# A nanobody against GpW, mutation by mutation

The surface we're looking at belongs to the GpW protein from Caulobacterales. The nanobody covered two helical stretches of it, where exposed hydrophobic side chains lay beside a cluster of charges.

Here is the target: MTEAELNAGIDALTAAIASGELKVSYAGRTVEYRSIDELIRARDVLRGDLGRLSSNGVQRSRIIKTTVLM

And here is the starting nanobody: QVQLVESGGGSVQAGGSLRLSCAASGSISSLDFVGWFRQAPGKEREGVAALIVREDDPYYADSVKGRFTVSLDNAKNTVYLQMNSLKPEDTALYYCAAVRRGGRGLLRPEGYDYWGQGTQVTVSA

Predicted starting complex, target first:
């Protein structure tokens, strides 16, 4: 999913968690969830995906080699 | 079994700020949701702001978004509602509510089992 689609999904799921509406549409999809807990988990997945998307715009690894010279 | 006591209500002029407090008698960490609701005379009770307690994850009604902030202080067993840029239409009796096992929308009154007695907020033009 694109960054825009992930943000739209996060926004749609946030509104659904507040209202209790279990049928949610975003990015051309409609999903019916079984519970508020499923909505929360789905949003957490999209937030994780958004975070990975930001990381992929950087190097493969961010291992900073620190030589402790004290 | 959970008792909730609201405080911090009062009268302010439009554009002013108030902070409401909700002290819980039991451990707040055992609750799924804590929320703030309000009821103006002749109107239905409506959700204002709520928290998923375990995640400290706030939700707001569109009418208050950007002006109100809900927060949790576990050490004091207290939930706060910071209300900024108050308007006359915010005038209402404000309630704190909680539920141990949430299954309804966070801003739906039907999803809450424990309720405080309310604290009045009055905003003058």
């Amino acid at each position: 999913m694109t960054e825009a689609e992930l943000n739209a999904g996060i926004d749609a799921l946030t509104a659904a968690i507040a209202s209790g509406e279990l049928k949610v549409s975003y990015a051309g999809r409609t999903v019916e969830y079984r519970s508020i807990d499923e909505l929360i988990r789905a949003r957490d997945v999209l937030r994780g995906d958004l975070g990975r998307l930001s990381s992929n715009g950087v190097q493969r690894s961010r291992i900073i080699k620190t030589t402790v010279l004290m | 079994q959970v008792q909730l006591v609201e405080s911090g209500g009062g009268s302010v002029q439009a554009g002013g700020s108030l902070r409401l407090s909700c002290a819980a008698s039991g451990s707040i960490s055992s609750l799924d949701f804590v929320g703030w609701f309000r009821q103006a005379p002749g109107k239905e009770r409506e959700g204002v702001a709520a928290l998923i307690v375990r995640e400290d994850d706030p939700y707001y009604a569109d009418s208050v978004k950007g002006r109100f902030t809900v927060s949790l202080d576990n050490a004091k067993n207290t939930v706060y509602l910071q209300m900024n840029s108050l308007k006359p239409e915010d005038t209402a009796l404000y309630y704190c509510a909680a539920v141990r096992r949430g299954g309804r929308g966070l801003l739906r009154p039907e999803g809450y089992d424990y309720w405080g007695q309310g604290t009045q907020v009055t905003v003058s033009a």

Numbering runs sequentially along each chain, with no antibody scheme. Every structure, and every gain, loss or tie you'll hear about, was computed rather than measured.

At the start, CDR2 placed I52 against the target's I40, and Y59 against its T14, I17 and R43. The binder's D57 formed a salt bridge with R43, while its E55 sat near the target's like-charged D44. In CDR3, L106 and L107 made backbone hydrogen bonds to the target's I17 and A18, and R108 rested on its S19. Each variant was made from the running best and compared with it.

## R104Y+L106V

With these two CDR3 mutations, the modelled interface improved greatly. Position 104 only grazed the target's I36, whether arginine or tyrosine. V106 kept the backbone hydrogen bonds and added close contact with the target's I17, so the compact valine may have fitted better, though this pair alone couldn't assign credit. It became the running best.

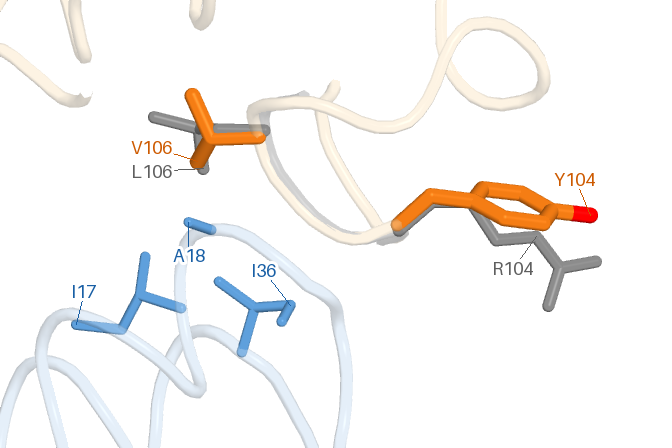
L106V and R104Y near target I17, A18 and I36, with old side chains gray, new ones orange and target residues blue. Throughout, dashed lines are the polar contacts of just the one model drawn; some don't hold up in repeat predictions, and the text doesn't count them.

## Y59I+G105N

Predicted binding fell sharply for this pair, and the binder could no longer be placed reliably. Y59 had covered the target's T14, I17 and A18 and hydrogen-bonded to its R43. G105 had skimmed the target from I17 to G20, as well as I36, perhaps leaving no room for a side chain. Either mutation could have been responsible.

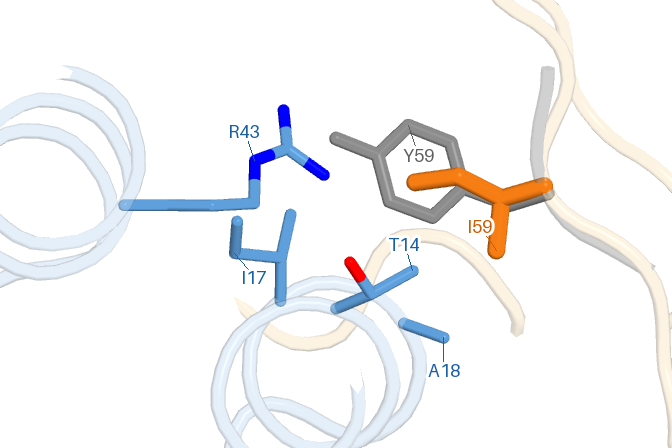
Y59I laid onto the earlier design's pose, with target T14, I17, A18 and R43.

## F33L+Y104A

This variant came out behind in the prediction. In CDR1, F33 had brushed the target's I36, whereas leucine made no lasting contact. A104 stayed as peripheral as tyrosine, and the binder's Y59 lost contact with the target's A18. Removing two rings near I36 may have loosened the fit.

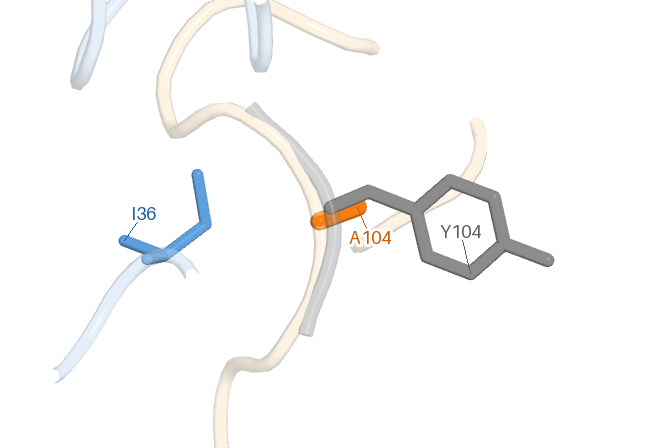
Y104A beside target I36.

## G103I+V106K

Computed binding went down steeply here, leaving no trustworthy arrangement of the complex. G103 had lain lightly against the target's I36, and V106 against its I17. Isoleucine might have strained the loop, or lysine might have brought a charge onto a hydrophobic spot.

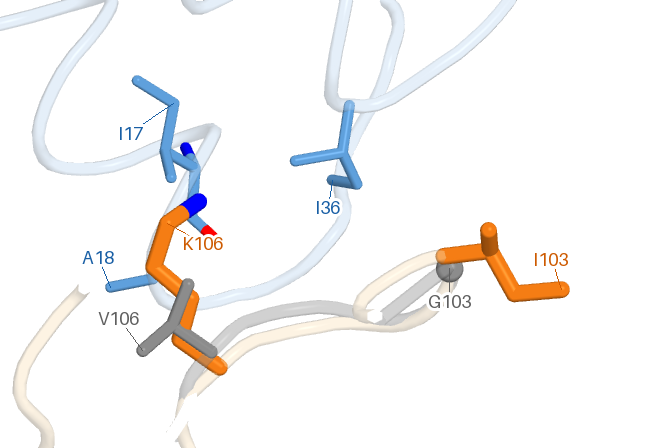
G103I and V106K laid onto the earlier design's pose, with target I17, A18 and I36.

## Y59D+V106E

Introducing two acids was predicted to weaken binding severely, again without a reliable placement. Both replaced side chains that had covered the target's I17. Carboxylates are costly to strip of water, which probably made them poor partners for that patch, even with the target's R43 nearby.

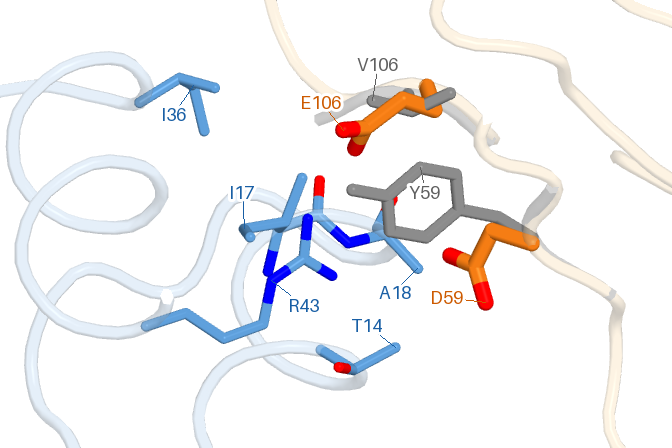
Y59D and V106E laid onto the earlier design's pose, with target T14, I17, A18, I36 and R43.

## V106L

Restoring leucine alone made the modelled interface deteriorate badly. The backbone hydrogen bonds survived, but position 106 lost its close contact with the target's I17, and the binder's Y59 lost its own with A18. In this setting, then, valine mattered, and it probably explained much of the first gain.

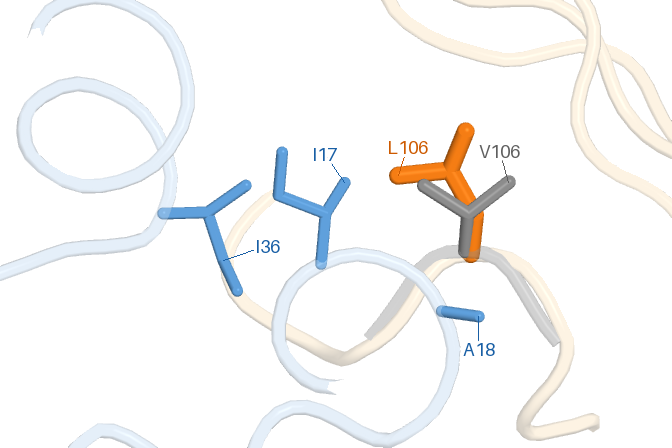
V106L with target I17, A18 and I36.

## Y59L

This CDR2 mutation was predicted to strengthen binding. Leucine kept the contacts with the target's T14, I17 and A18 but gave up the hydrogen bond to its R43. Apparently a good hydrophobic fit was worth more than that bond. Y59L joined R104Y+L106V in the running best.

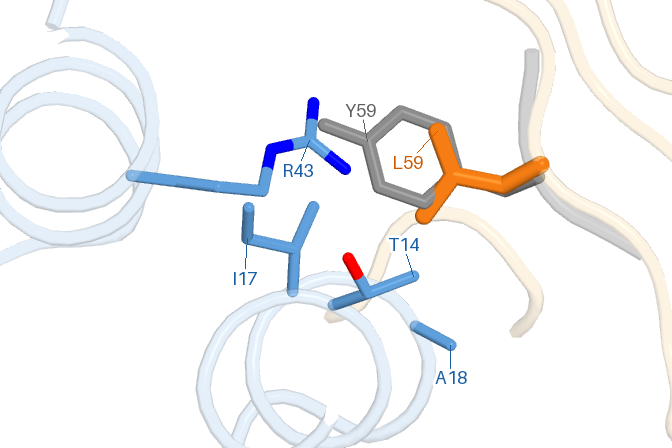
Y59L, with the old binder laid onto the new pose, beside target T14, I17, A18 and R43.

## E55R

Reversing this CDR2 charge left computed binding about level. Glutamate had faced the target's D44, and arginine turned that like-charge pairing into a salt bridge while also leaning on the target's I40. You might have expected a gain, but exposed salt bridges often barely repay the cost of shedding water. The running best kept E55.

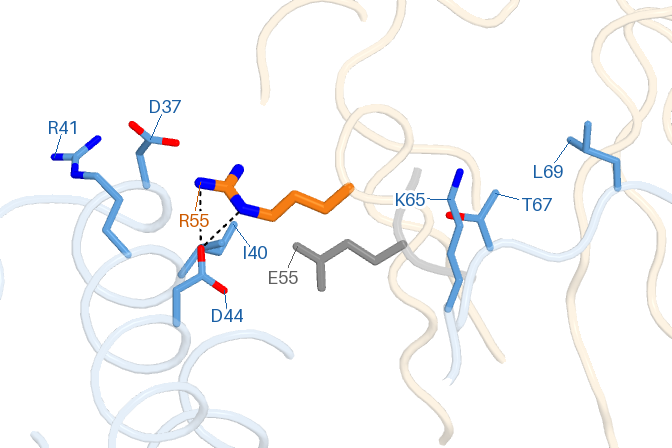
E55R with target residues including D37, I40, R41 and D44.

## Y104R+R108K

The prediction hardly moved for this pair, and it wasn't kept. R104 grazed the target's I36 as tyrosine had, and K108 rested on its S19 as arginine had. Lysine preserved both a positive charge and a long aliphatic stem, which may have been enough there.

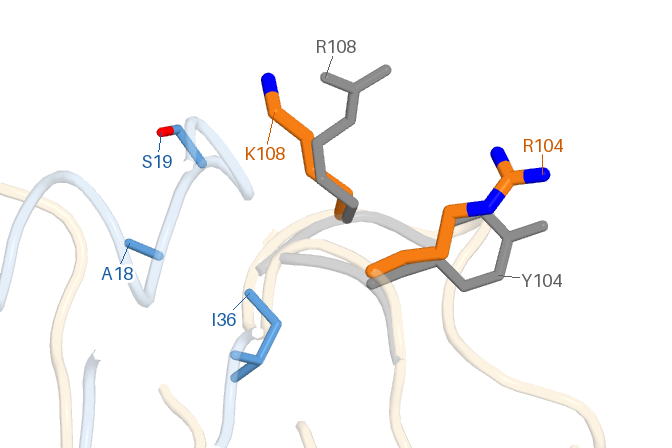
R108K and Y104R with target A18, S19 and I36.

## E55R+R108K

Together, these also finished about even in the prediction. R55 again reached the target's I40 and paired with its D44, and K108 held the contact with S19. The salt bridge still brought no evident benefit, so the running best stood.

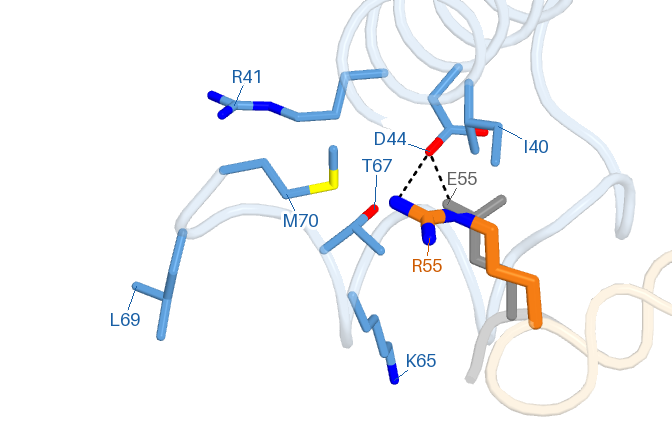
E55R with target residues including I40, R41 and D44.

## Y104R

On its own, this reversion made no real difference to predicted binding. Both side chains only just reached the target's I36, which suggested that tyrosine had contributed little. Y104 stayed in the running best.

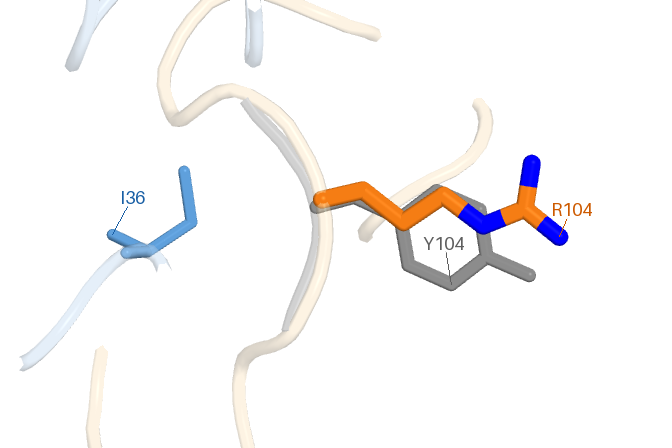
Y104R beside target I36.

## E55D+V106L

This pair came out ahead in the prediction and became the running best. D55 remained near the target's D44. L106 kept the backbone hydrogen bonds and, this time, the close contact with the target's I17. The binder's F33 settled against the target's I36, while L59 drew away from T14.

Remember that V106L had fared badly when the binder carried Y59. Both positions bordered the target's I17, so a smaller residue at 59 may have let leucine fit at 106. But E55D came with it, and their contributions couldn't be separated.

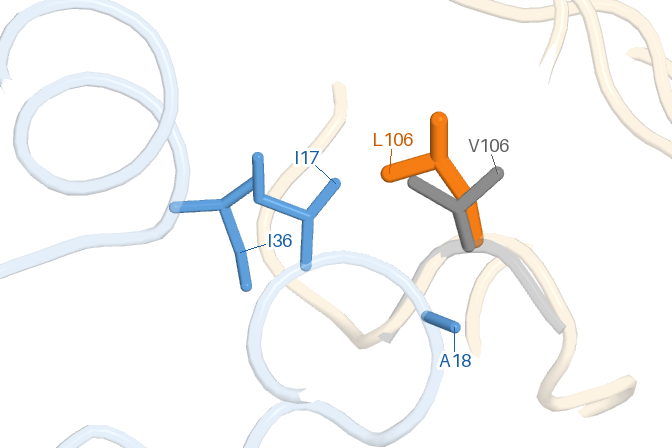
V106L with target I17, A18 and I36.

## L107F

Computed binding was essentially unchanged by this larger CDR3 side chain. Like leucine, phenylalanine lay against the target's A18 and hydrogen-bonded to it through the backbone, and the binder's L59 regained T14. The ring seemingly found little extra to cover, and L107 was retained.

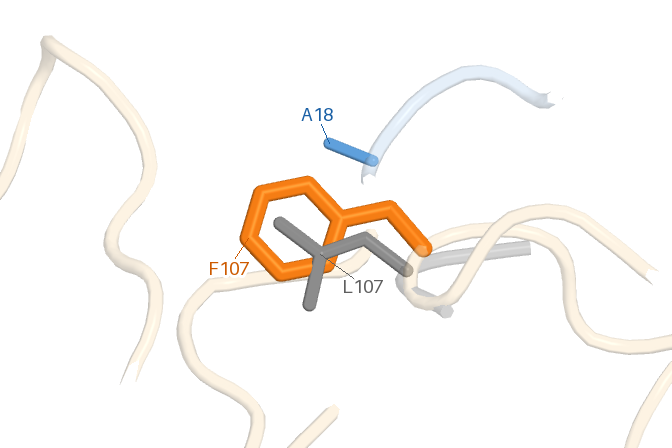
L107F beside target A18.

## Y104H+L106A

The modelled interface deteriorated sharply with these mutations. H104 still brushed the target's I36, and A106 kept both the backbone hydrogen bonds and the contact with I17. The contacts therefore didn't explain the loss, although alanine would bury much less hydrophobic surface than leucine.

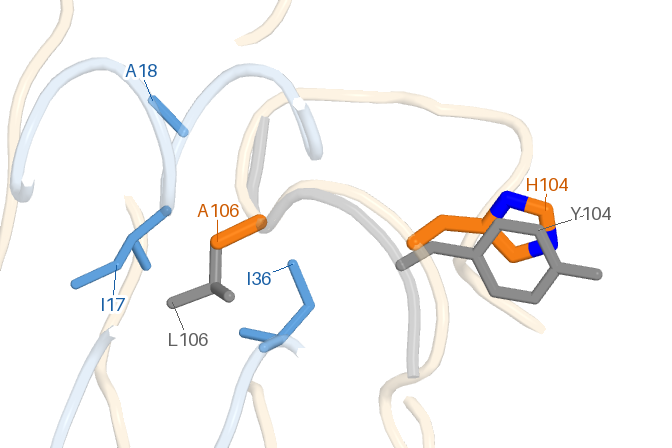
L106A and Y104H with target I17, A18 and I36.

## G105S+L106V

This variant fell far behind in the prediction, with no dependable placement on the target. Valine had served well at 106 before, so suspicion fell on serine. G105 lay right over the target's I17 to G20, where glycine's small size or backbone freedom may have been needed, though it was never mutated alone.

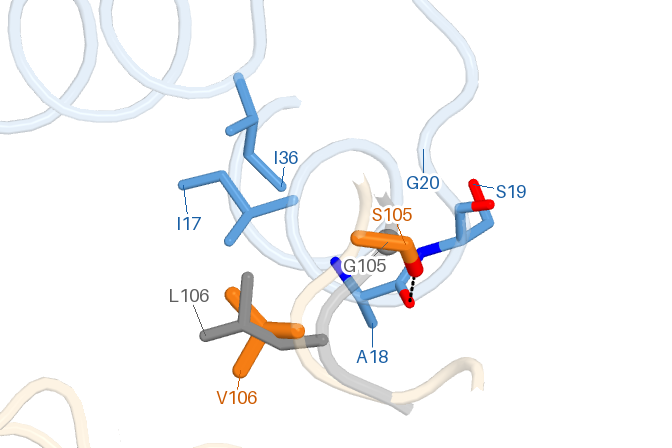
L106V and G105S with target I17, A18, S19, G20 and I36.

## L59Y

Bringing tyrosine back was predicted to weaken binding greatly. It recovered the hydrogen bond to the target's R43 and the contact with T14, but lost A18. Elsewhere, the binder's F33 came away from the target's I36 and I40, and L106 lost its close contact with I17. That supported the idea that Y59 and L106 fitted poorly together.

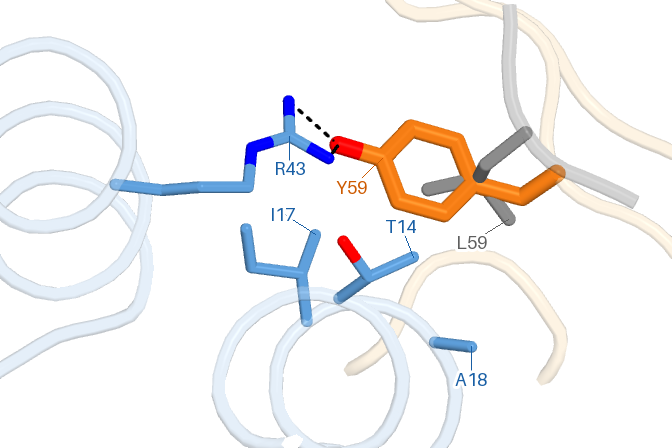
L59Y with target T14, I17, A18 and R43.

## I52Q+L106V

Computed binding went down for this pair. Q52 still lay against the target's I40, and V106 kept leucine's contacts. The binder's L59 regained the target's T14, but F33 lost I36. A polar amide may have suited I40 less well than isoleucine, though valine could have shared the blame.

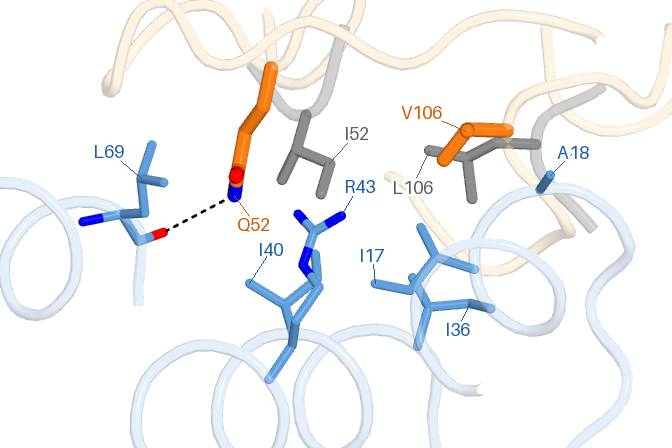
L106V and I52Q with target residues including I17, A18, I36 and I40.

## I52L+L59Y

Here the prediction put the variant far behind. L52 maintained the contact with the target's I40, and Y59 again hydrogen-bonded to its R43 while the binder's F33 lost I36 and I40. Since L59Y alone had caused a large drop, this said little about leucine at 52.

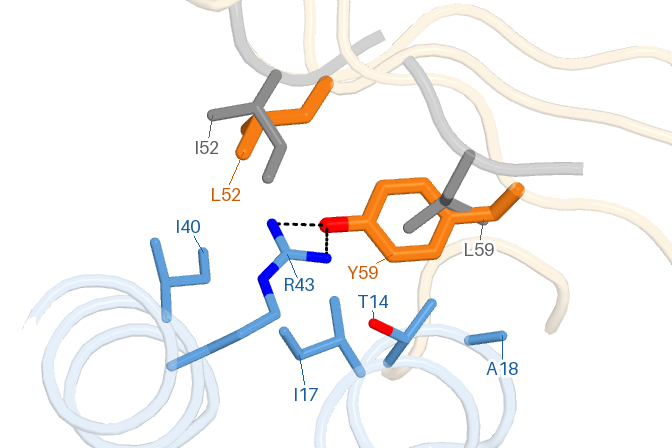
L59Y and I52L with target T14, I17, A18, I40 and R43.

## The design we ended with

The best design overall carried E55D+Y59L+R104Y, with position 106 back at its original leucine. It came out far ahead of the start in the prediction, and its interface was modelled with confidence.

Here is its sequence: QVQLVESGGGSVQAGGSLRLSCAASGSISSLDFVGWFRQAPGKEREGVAALIVRDDDPLYADSVKGRFTVSLDNAKNTVYLQMNSLKPEDTALYYCAAVRRGGYGLLRPEGYDYWGQGTQVTVSA

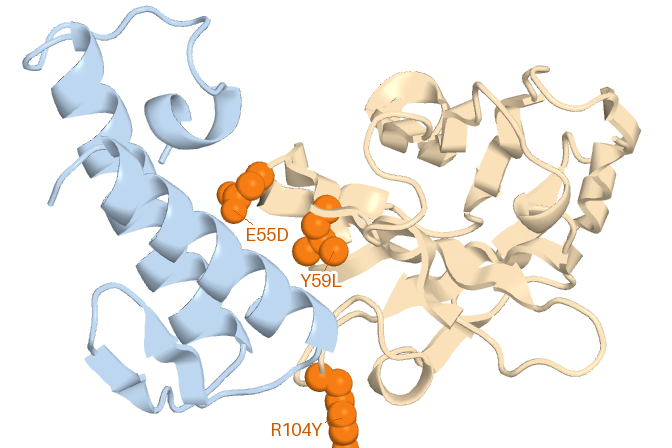
The final complex, with the target pale blue, the binder pale orange and side chains that differ from the start as orange spheres.

## What this target wants

Above all, the predictions favored a well-fitted hydrophobic cover over the target's I17 and A18. That meant leucine at binder position 59 and valine or leucine at 106, chosen together: valine did better beside Y59, while leucine worked alongside L59 and D55. The backbone of 106 and 107 supplied hydrogen bonds, and 107 accepted leucine or phenylalanine.

On the other helical stretch, the favored design covered the target's I36 with F33, and its I40 with F33 and I52. Around them, the binder's D57 paired with the target's R43 and R47, and its R54 with D37, although neither position was varied. Position 55 took glutamate or arginine about equally, as 104 did tyrosine or arginine, and 108 arginine or lysine.

The clearest thing to avoid was Y59 together with L106, despite the extra hydrogen bond. On weaker evidence, from paired mutations only, the predictions also disfavored charges at 59 or 106, alanine at 106, a smaller side chain at 33, glutamine at 52, and replacing the glycines at 103 and 105.